# Fitting a nanobody to a TonB C-terminal domain

The target, a TonB C-terminal domain-containing protein from Xanthomonadaceae, poses a problem of mixed chemistry. Across the strands and loops of this site, prolines, methionines and aromatic rings lie beside acidic side chains and polar backbone groups. A binder has to cover the nonpolar surface while compensating any polar group it takes away from water.

Target sequence: MPMQGQMPPPRYPSAALRRGDAGDVVVRVDVDAAGNPGGVTLVQRSGSRDLDRAAMEAVRHWRFHPAQRNGQPIAGSLDIPFEFKPAQ

Starting nanobody (VHH): QLQLVETGGGLVKPGGSLRLSCVVSGFTLSKRWMAWVRQAPGKELEWVSDIYSRSNQTYYADSVKGRFTISTDNAKNTLYLQMSSLKPEDTAVYYCARILFAGGANKTYWGQGTQVTVSS

The two are predicted to dock like this:
């Protein structure tokens, strides 16, 4: 789980906003036993490279509660869905 | 347009069971991070459980592990919380929530809540 208050949202890239790009991105982040993010991969692309990159960059700044086995923190991975919609 | 409607609360004796349901509309439940959050009288909100069913990801607070099970029926756009071995300290209003990680802001959408009362 991401830590509350340690999840700065992705920026909506200016070029994507001008084009009207929108969509869902799912990223997979590797989380170490200390709760730090490691490798980040795309599970679902939005159809916009700019939106996909923004989501991947955002999770690099997050902190997480690590996965546990028998009460001990261990490394794991987590899928995070992002939604990009034009301003409402 | 977006709605989350909780049902299934009620009065139950300690050791009993209840199943909460949350029917959602306006979005596809399996594509979103969903949660159950509760608030006991005079207490802060407590995160109970969450699920991202597309990736089979679940989480349980320590206070409910082994007693509560979160699940979805994606065909019915419905989120469930199966509660067993209920204790008086489980008494609370239970909310269904959609967790949104959005460009520019993070947001949570809430249902109206359903009351669960565990009492002799």
């Amino acid at each position: 789980m991401p830590m509350q208050g340690q999840m700065p949202p992705p920026r909506y890239p200016s070029a994507a906003l001008r084009r009207g790009d929108a969509g869902d991105v799912v990223v997979r982040v590797d989380v170490d036993a200390a709760g730090n993010p490691g490798g980040v991969t795309l599970v679902q692309r939005s159809g916009s490279r700019d939106l996909d990159r923004a989501a991947m960059e955002a999770v690099r700044h997050w902190r997480f509660h690590p996965a546990q086995r028998n009460g001990q923190p261990i490394a794991g991975s987590l899928d995070i869905p992002f939604e990009f919609k034009p301003a409402q | 347009q977006l709605q989350l409607v909780e049902t299934g609360g009620g009065l139950v004796k300690p050791g009993g069971s209840l199943r909460l349901s949350c029917v959602v509309s306006g979005f596809t439940l399996s594509k979103r991070w969903m949660a159950w959050v509760r608030q006991a009288p005079g207490k802060e909100l407590e995160w109970v459980s969450d699920i991202y069913s597309r990736s089979n990801q679940t989480y349980y607070a320590d206070s409910v592990k082994g007693r509560f099970t979160i699940s979805t029926d994606n065909a019915k756009n419905t989120l469930y919380l199966q509660m067993s071995s209920l204790k008086p300290e489980d008494t609370a209003v239970y909310y269904c929530a959609r967790i949104l990680f959005a460009g520019g802001a993070n947001k949570t959408y809430w249902g109206q809540g359903t009351q669960v009362t565990v009492s002799s």

All structures and outcomes here come from computational prediction, with no laboratory measurement behind them. Residues are numbered sequentially along each chain, not by an antibody scheme. Each variant is compared with its parent, the best design up to that point.

## 1. S55Y and Q57Y

Two polar CDR2 residues become tyrosines. In the parent, Ser55 hydrogen-bonds to the target's Asp79, while Gln57 lies against Leu78 and Asp79 and bonds to the latter's backbone.

The variant is expected to be a much weaker binder. It has no reliable pose, so we can only infer that the rings disturb this polar fit. Both mutations are dropped.

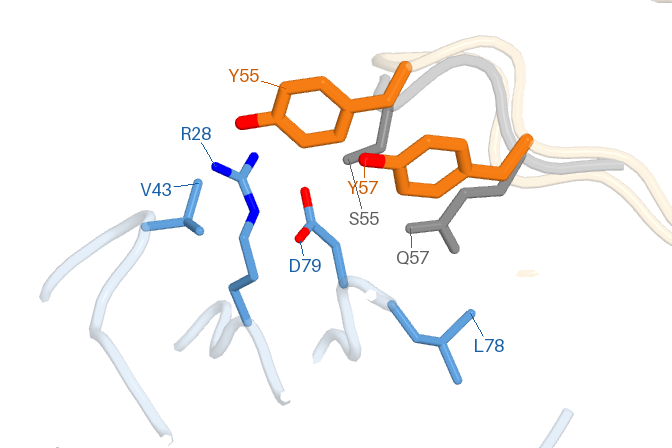
S55Y and Q57Y overlaid on the parent's pose, with old side chains gray, new ones orange, and target Arg28, Val43, Leu78 and Asp79 blue. Only one of the repeated predictions is pictured each time, with dashes for its possible hydrogen bonds; the text counts only contacts that most of the models share.

## 2. F101W

Phe101 in CDR3 rests against the target's Met7, Trp62, Ile80 and Phe82, and its backbone hydrogen-bonds to that of Glu83.

With tryptophan here, the nanobody is expected to be a stronger binder. Trp101 keeps those contacts and also reaches target Pro2 and Pro81, probably because its larger ring fills the hydrophobic patch more completely. Elsewhere, binder Trp33 trades packing on Ile80 for a hydrogen bond to the Asp79 backbone, and binder Arg98 loses its salt bridge to Glu83. F101W is carried forward.

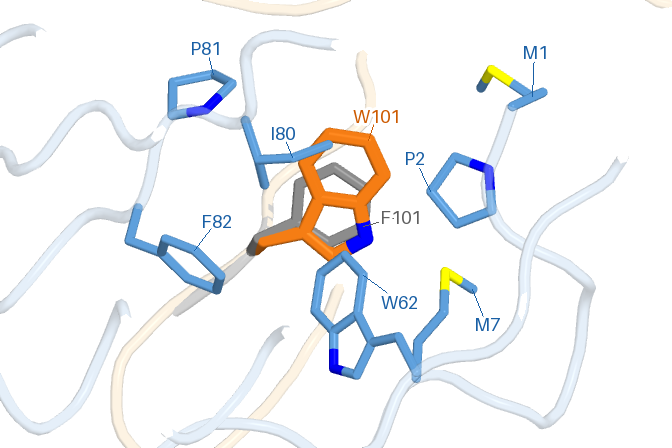
F101W among target Pro2, Met7, Trp62, Ile80, Pro81 and Phe82.

## 3. Q57H and N106W

Both mutations replace an amide that hydrogen-bonds to the target's backbone: Gln57 at Asp79, and CDR3's Asn106 at Met7. Asn106 also contacts target Pro9.

A much weaker binder is expected, and the parent stays. No dependable pose emerges. Rigid rings may be unable to reproduce the amides' bonds, though the two effects cannot be separated.

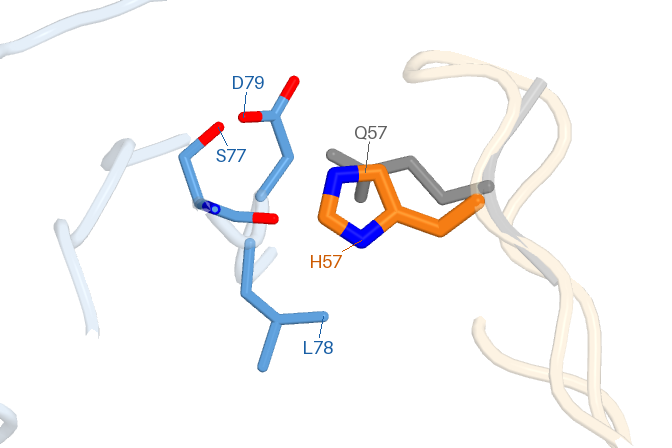
Q57H overlaid on the parent's pose, beside target Ser77, Leu78 and Asp79.

## 4. A105L

Ala105 in CDR3 only grazes the target's Pro9.

The leucine variant is expected to be a far weaker binder and cannot be placed with confidence. So light a contact does not explain the result, although the loop may lack room for a larger side chain. Alanine is kept.

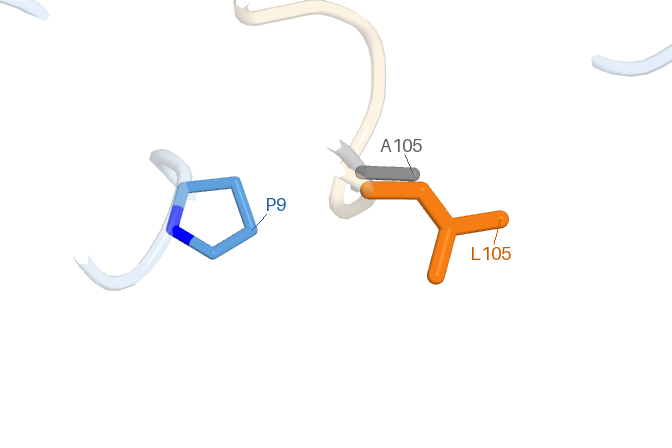
A105L beside target Pro9.

## 5. R54L and N106M

Arg54 in CDR2 lies against the target's Gln44 and hydrogen-bonds to it, while Asn106 bonds to the target's Met7 backbone. Both become hydrophobic.

We expect a much weaker binder, so neither mutation is kept. The pose is uncertain, but neither new side chain can donate a hydrogen bond, which plausibly contributes.

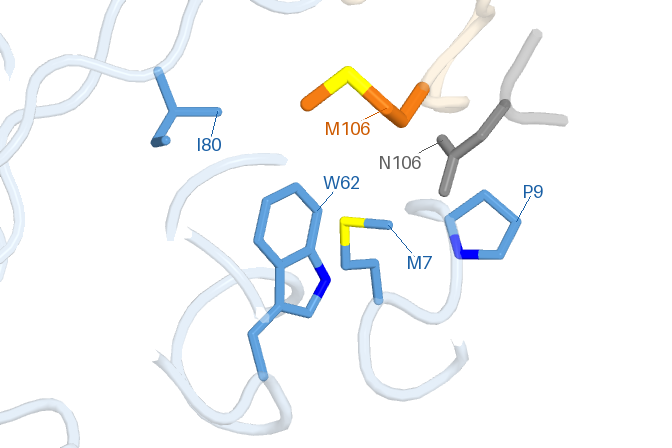
N106M overlaid on the parent's pose, near target Met7, Pro9, Trp62 and Ile80.

## 6. W101G

This mutation removes the CDR3 ring that covers the target's hydrophobic patch around Trp62 and Phe82.

The result is expected to be a far weaker binder, with no trustworthy pose. Glycine, phenylalanine and tryptophan rank in order of size, suggesting that buried nonpolar surface matters at this position. Trp101 stays.

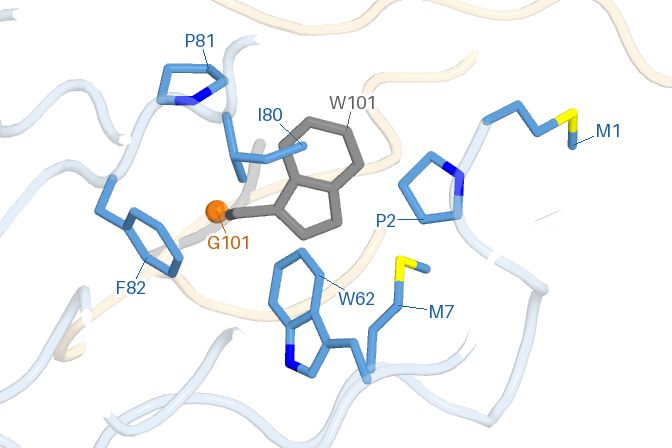
W101G among target Pro2, Met7, Trp62, Ile80, Pro81 and Phe82.

## 7. N106S

Asn106, which touches target Pro9 and bonds to the Met7 backbone, gives way to a shorter polar residue.

This variant is expected to be a weaker binder and is set aside. Ser106 loses the hydrogen bond and merely brushes Pro9, while binder Gln57 loses its packing against Asp79. Serine can donate a hydrogen bond, but it probably lacks the reach.

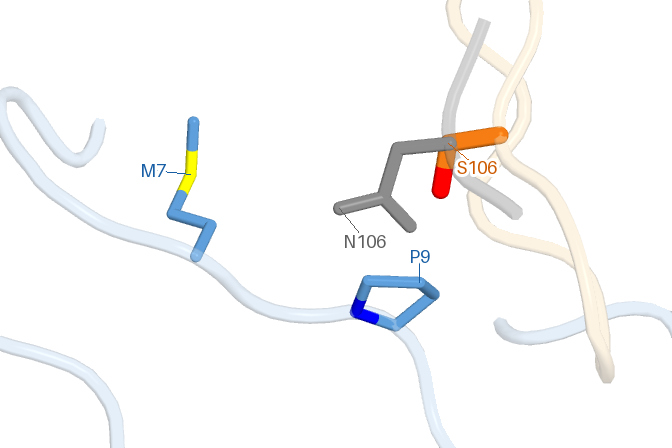
N106S beside target Met7 and Pro9.

## 8. L100H and G103R

Both CDR3 positions meet the target's Glu83, Leu100 through packing and Gly103 through a hydrogen bond between backbones.

The pair is expected to make a much weaker binder, and the parent is retained. Without a credible pose the cause remains open: histidine may pack poorly, or arginine may crowd the loop.

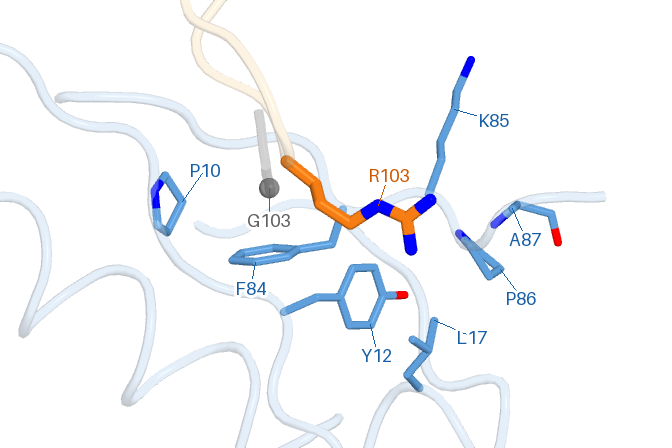
G103R near target Pro10, Tyr12, Leu17 and Phe84.

## 9. G104W and N106V

In CDR3, the backbone of Gly104 hydrogen-bonds to that of target Pro10, and Asn106 bonds to the backbone of target Met7.

The expectation is a far weaker binder, whose placement is unresolved. Valine cannot make the amide's bond, and tryptophan may disfavor a loop shape open to glycine. Neither is adopted.

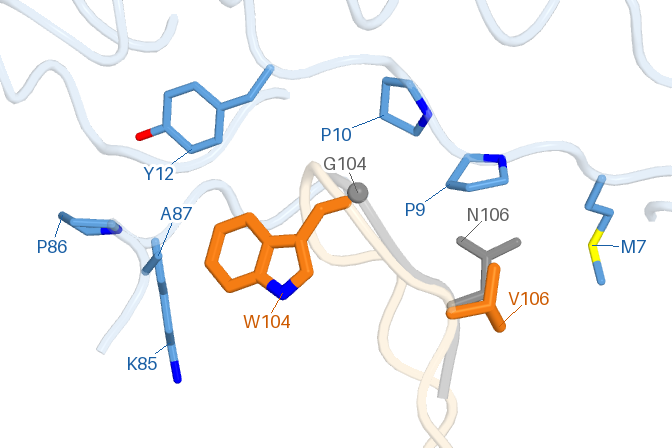
G104W and N106V near target Met7, Pro9, Pro10 and Tyr12.

## 10. N106Y

Here an aromatic ring alone replaces the amide that meets target Met7 and Pro9.

The variant is expected to be a weaker binder, and its contacts cannot be assigned reliably. Since both the smaller serine and the larger tyrosine fall short, asparagine's length and bonding geometry seem to matter. Asn106 remains.

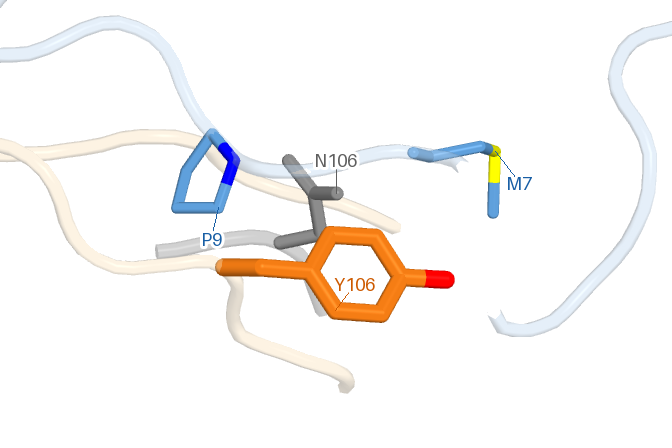
N106Y beside target Met7 and Pro9.

## 11. A102E

Ala102 in CDR3 sits against the target's Glu83.

Glutamate here is expected to give a weaker binder. Glu102 only skims target Pro9, Pro10, Glu83 and Lys85, although binder Tyr59 gains contact with His65. Placing a carboxylate near Glu83 may cause repulsion, and no salt bridge to Lys85 offsets it. The mutation is dropped.

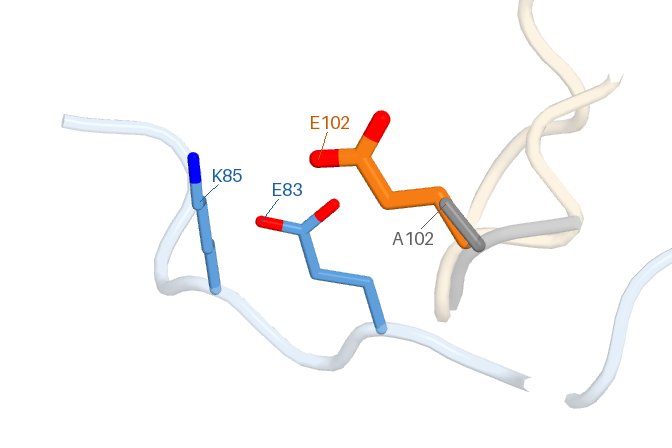
A102E near target Glu83 and Lys85.

## 12. Q57Y

Gln57, which contacts target Leu78 and bonds to the Asp79 backbone, now becomes tyrosine with Ser55 left intact.

A much weaker binder is expected, with no settled pose. Q57Y is therefore damaging by itself, probably through loss of the amide's fit to the strand. It could account for variant 1, leaving the effect of S55Y unknown. Gln57 stays.

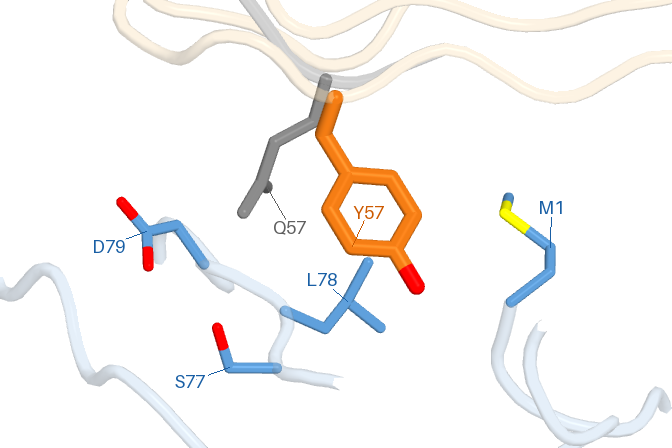
Q57Y overlaid on the parent's pose, near target Met1, Ser77, Leu78 and Asp79.

## 13. Q57W and A105E

Tryptophan replaces the glutamine lying on target Leu78 and Asp79, and glutamate replaces the alanine near target Pro9.

This variant is expected to be a far weaker binder and is discarded. Its pose is unreliable. Every variant with a ring at 57 has fared badly, but position 105 is also sensitive, so either mutation could be responsible.

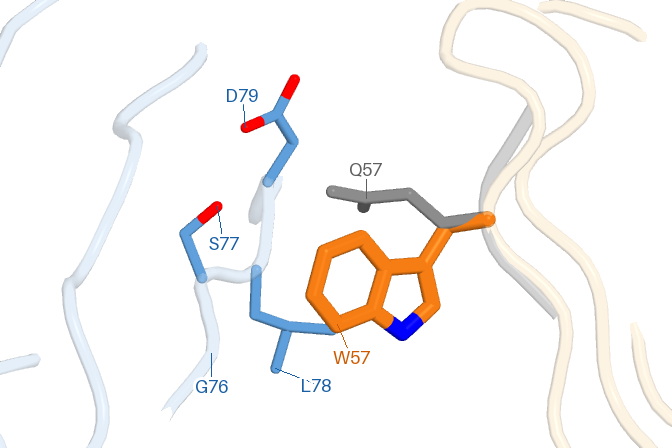
Q57W overlaid on the parent's pose, beside target Gly76, Ser77, Leu78 and Asp79.

## 14. R32Y and T108V

Arg32 in CDR1 forms salt bridges with the target's Asp24 and Glu83. Thr108 in CDR3 has no consistent target contact.

The variant is expected to bind about as well as the parent, which is retained. Tyr32 touches Glu83 only lightly, and Val108 remains off the interface. The salt bridges may contribute little overall, perhaps because pairing charges requires stripping away their water.

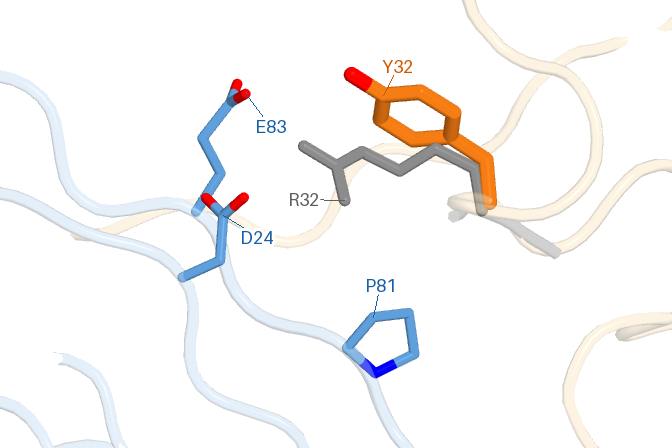
R32Y near target Asp24, Pro81 and Glu83.

## 15. R32H and I99V

Histidine replaces the arginine paired with target Asp24 and Glu83, while CDR3's Ile99, which has no lasting target contact, is shortened to valine.

Together they are expected to yield a much weaker binder, and both are dropped. No clear pose is available to explain this. Ile99 might support the loop from within, or histidine might suit position 32 poorly.

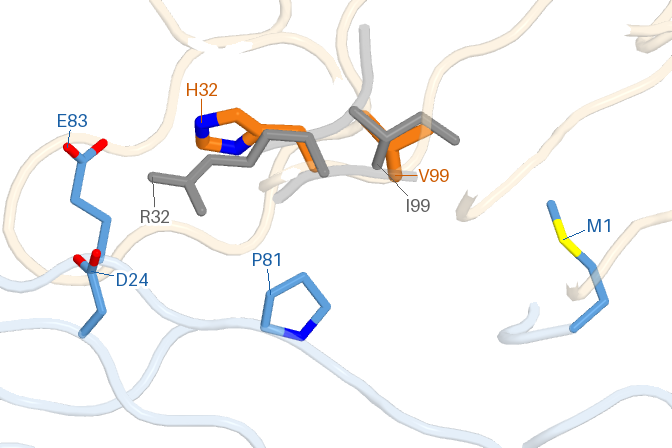
R32H and I99V with target Met1, Asp24, Pro81 and Glu83.

## 16. R32S

Arg32 now changes alone, so a small neutral side chain replaces the partner of target Asp24 and Glu83.

The variant is expected to be a stronger binder and becomes the parent. Ser32 makes no persistent target contact, but binder Arg98 regains its salt bridge to Glu83. Binder Trp33 loses its Asp79 hydrogen bond and Pro81 packing.

Serine may relieve crowding or competition near Glu83. Removing arginine does not guarantee a gain, however, as variants 14 and 15 show with their larger replacements and second mutations.

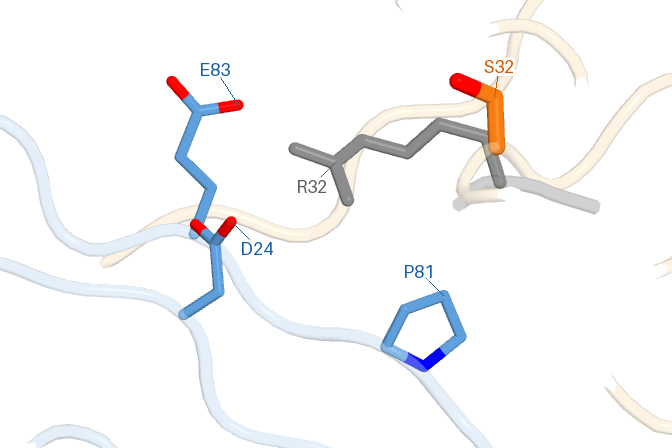
R32S near target Asp24, Pro81 and Glu83.

## 17. A102R and G103P

In this parent's CDR3, Ala102 lightly touches target Pro9, Pro10 and Glu83, and Gly103 shares a backbone hydrogen bond with Glu83.

We expect a stronger binder, and both mutations are kept. Pro103 gives up that bond but nestles against target Pro10, Tyr12 and Phe84, while Arg102 makes only the same glancing contacts as alanine. Binder Trp33 regains Ile80. On CDR3, Arg98 loses its salt bridge, Gly104 its bond to Pro10, and Asn106 its packing on Pro9.

Proline may add nonpolar contact and stiffen the loop, and arginine may suit the nearby negative charge, but neither is tested alone.

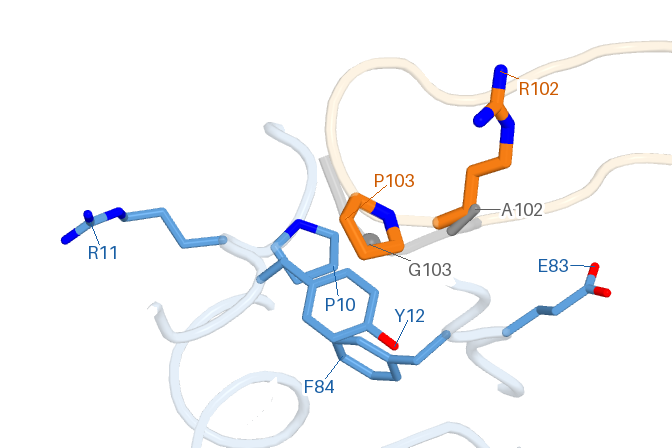
A102R and G103P near target Pro10, Arg11, Tyr12, Glu83 and Phe84.

## What this target wants from a binder

The best design combines R32S, F101W, A102R and G103P. It is expected to be a much stronger binder than the start, and its interface is confidently predicted.

Final sequence: QLQLVETGGGLVKPGGSLRLSCVVSGFTLSKSWMAWVRQAPGKELEWVSDIYSRSNQTYYADSVKGRFTISTDNAKNTLYLQMSSLKPEDTAVYYCARILWRPGANKTYWGQGTQVTVSS

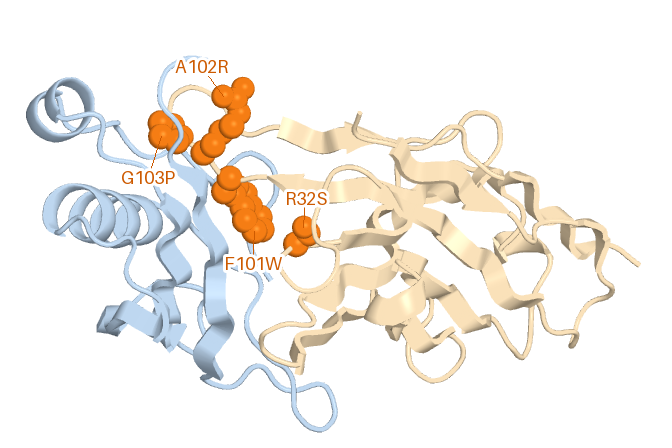
The final complex, with the target pale blue, the binder pale orange, and side chains that differ from the start as orange spheres.

The predictions favor a large aromatic residue at binder position 101, with tryptophan the best tried, covering the target's Met7, Trp62, Ile80 and Phe82. Binder Trp33 and Leu100 extend the packing. Pro103, accompanied by Arg102, adds contact with target Pro10, Tyr12 and Phe84.

Around this core, they favor amides that reach the target's backbone: Gln57 at Asp79 and Asn106 at Met7. Binder Arg54 and Ser55 supply further hydrogen bonds, though their individual worth is untested. Small residues are preferred at 32 and 105, and the salt bridges from position 32 appear dispensable.

The predictions argue against rings at 57, replacing Asn106, bulk at 105, an acid at 102, and removing the side chain at 101.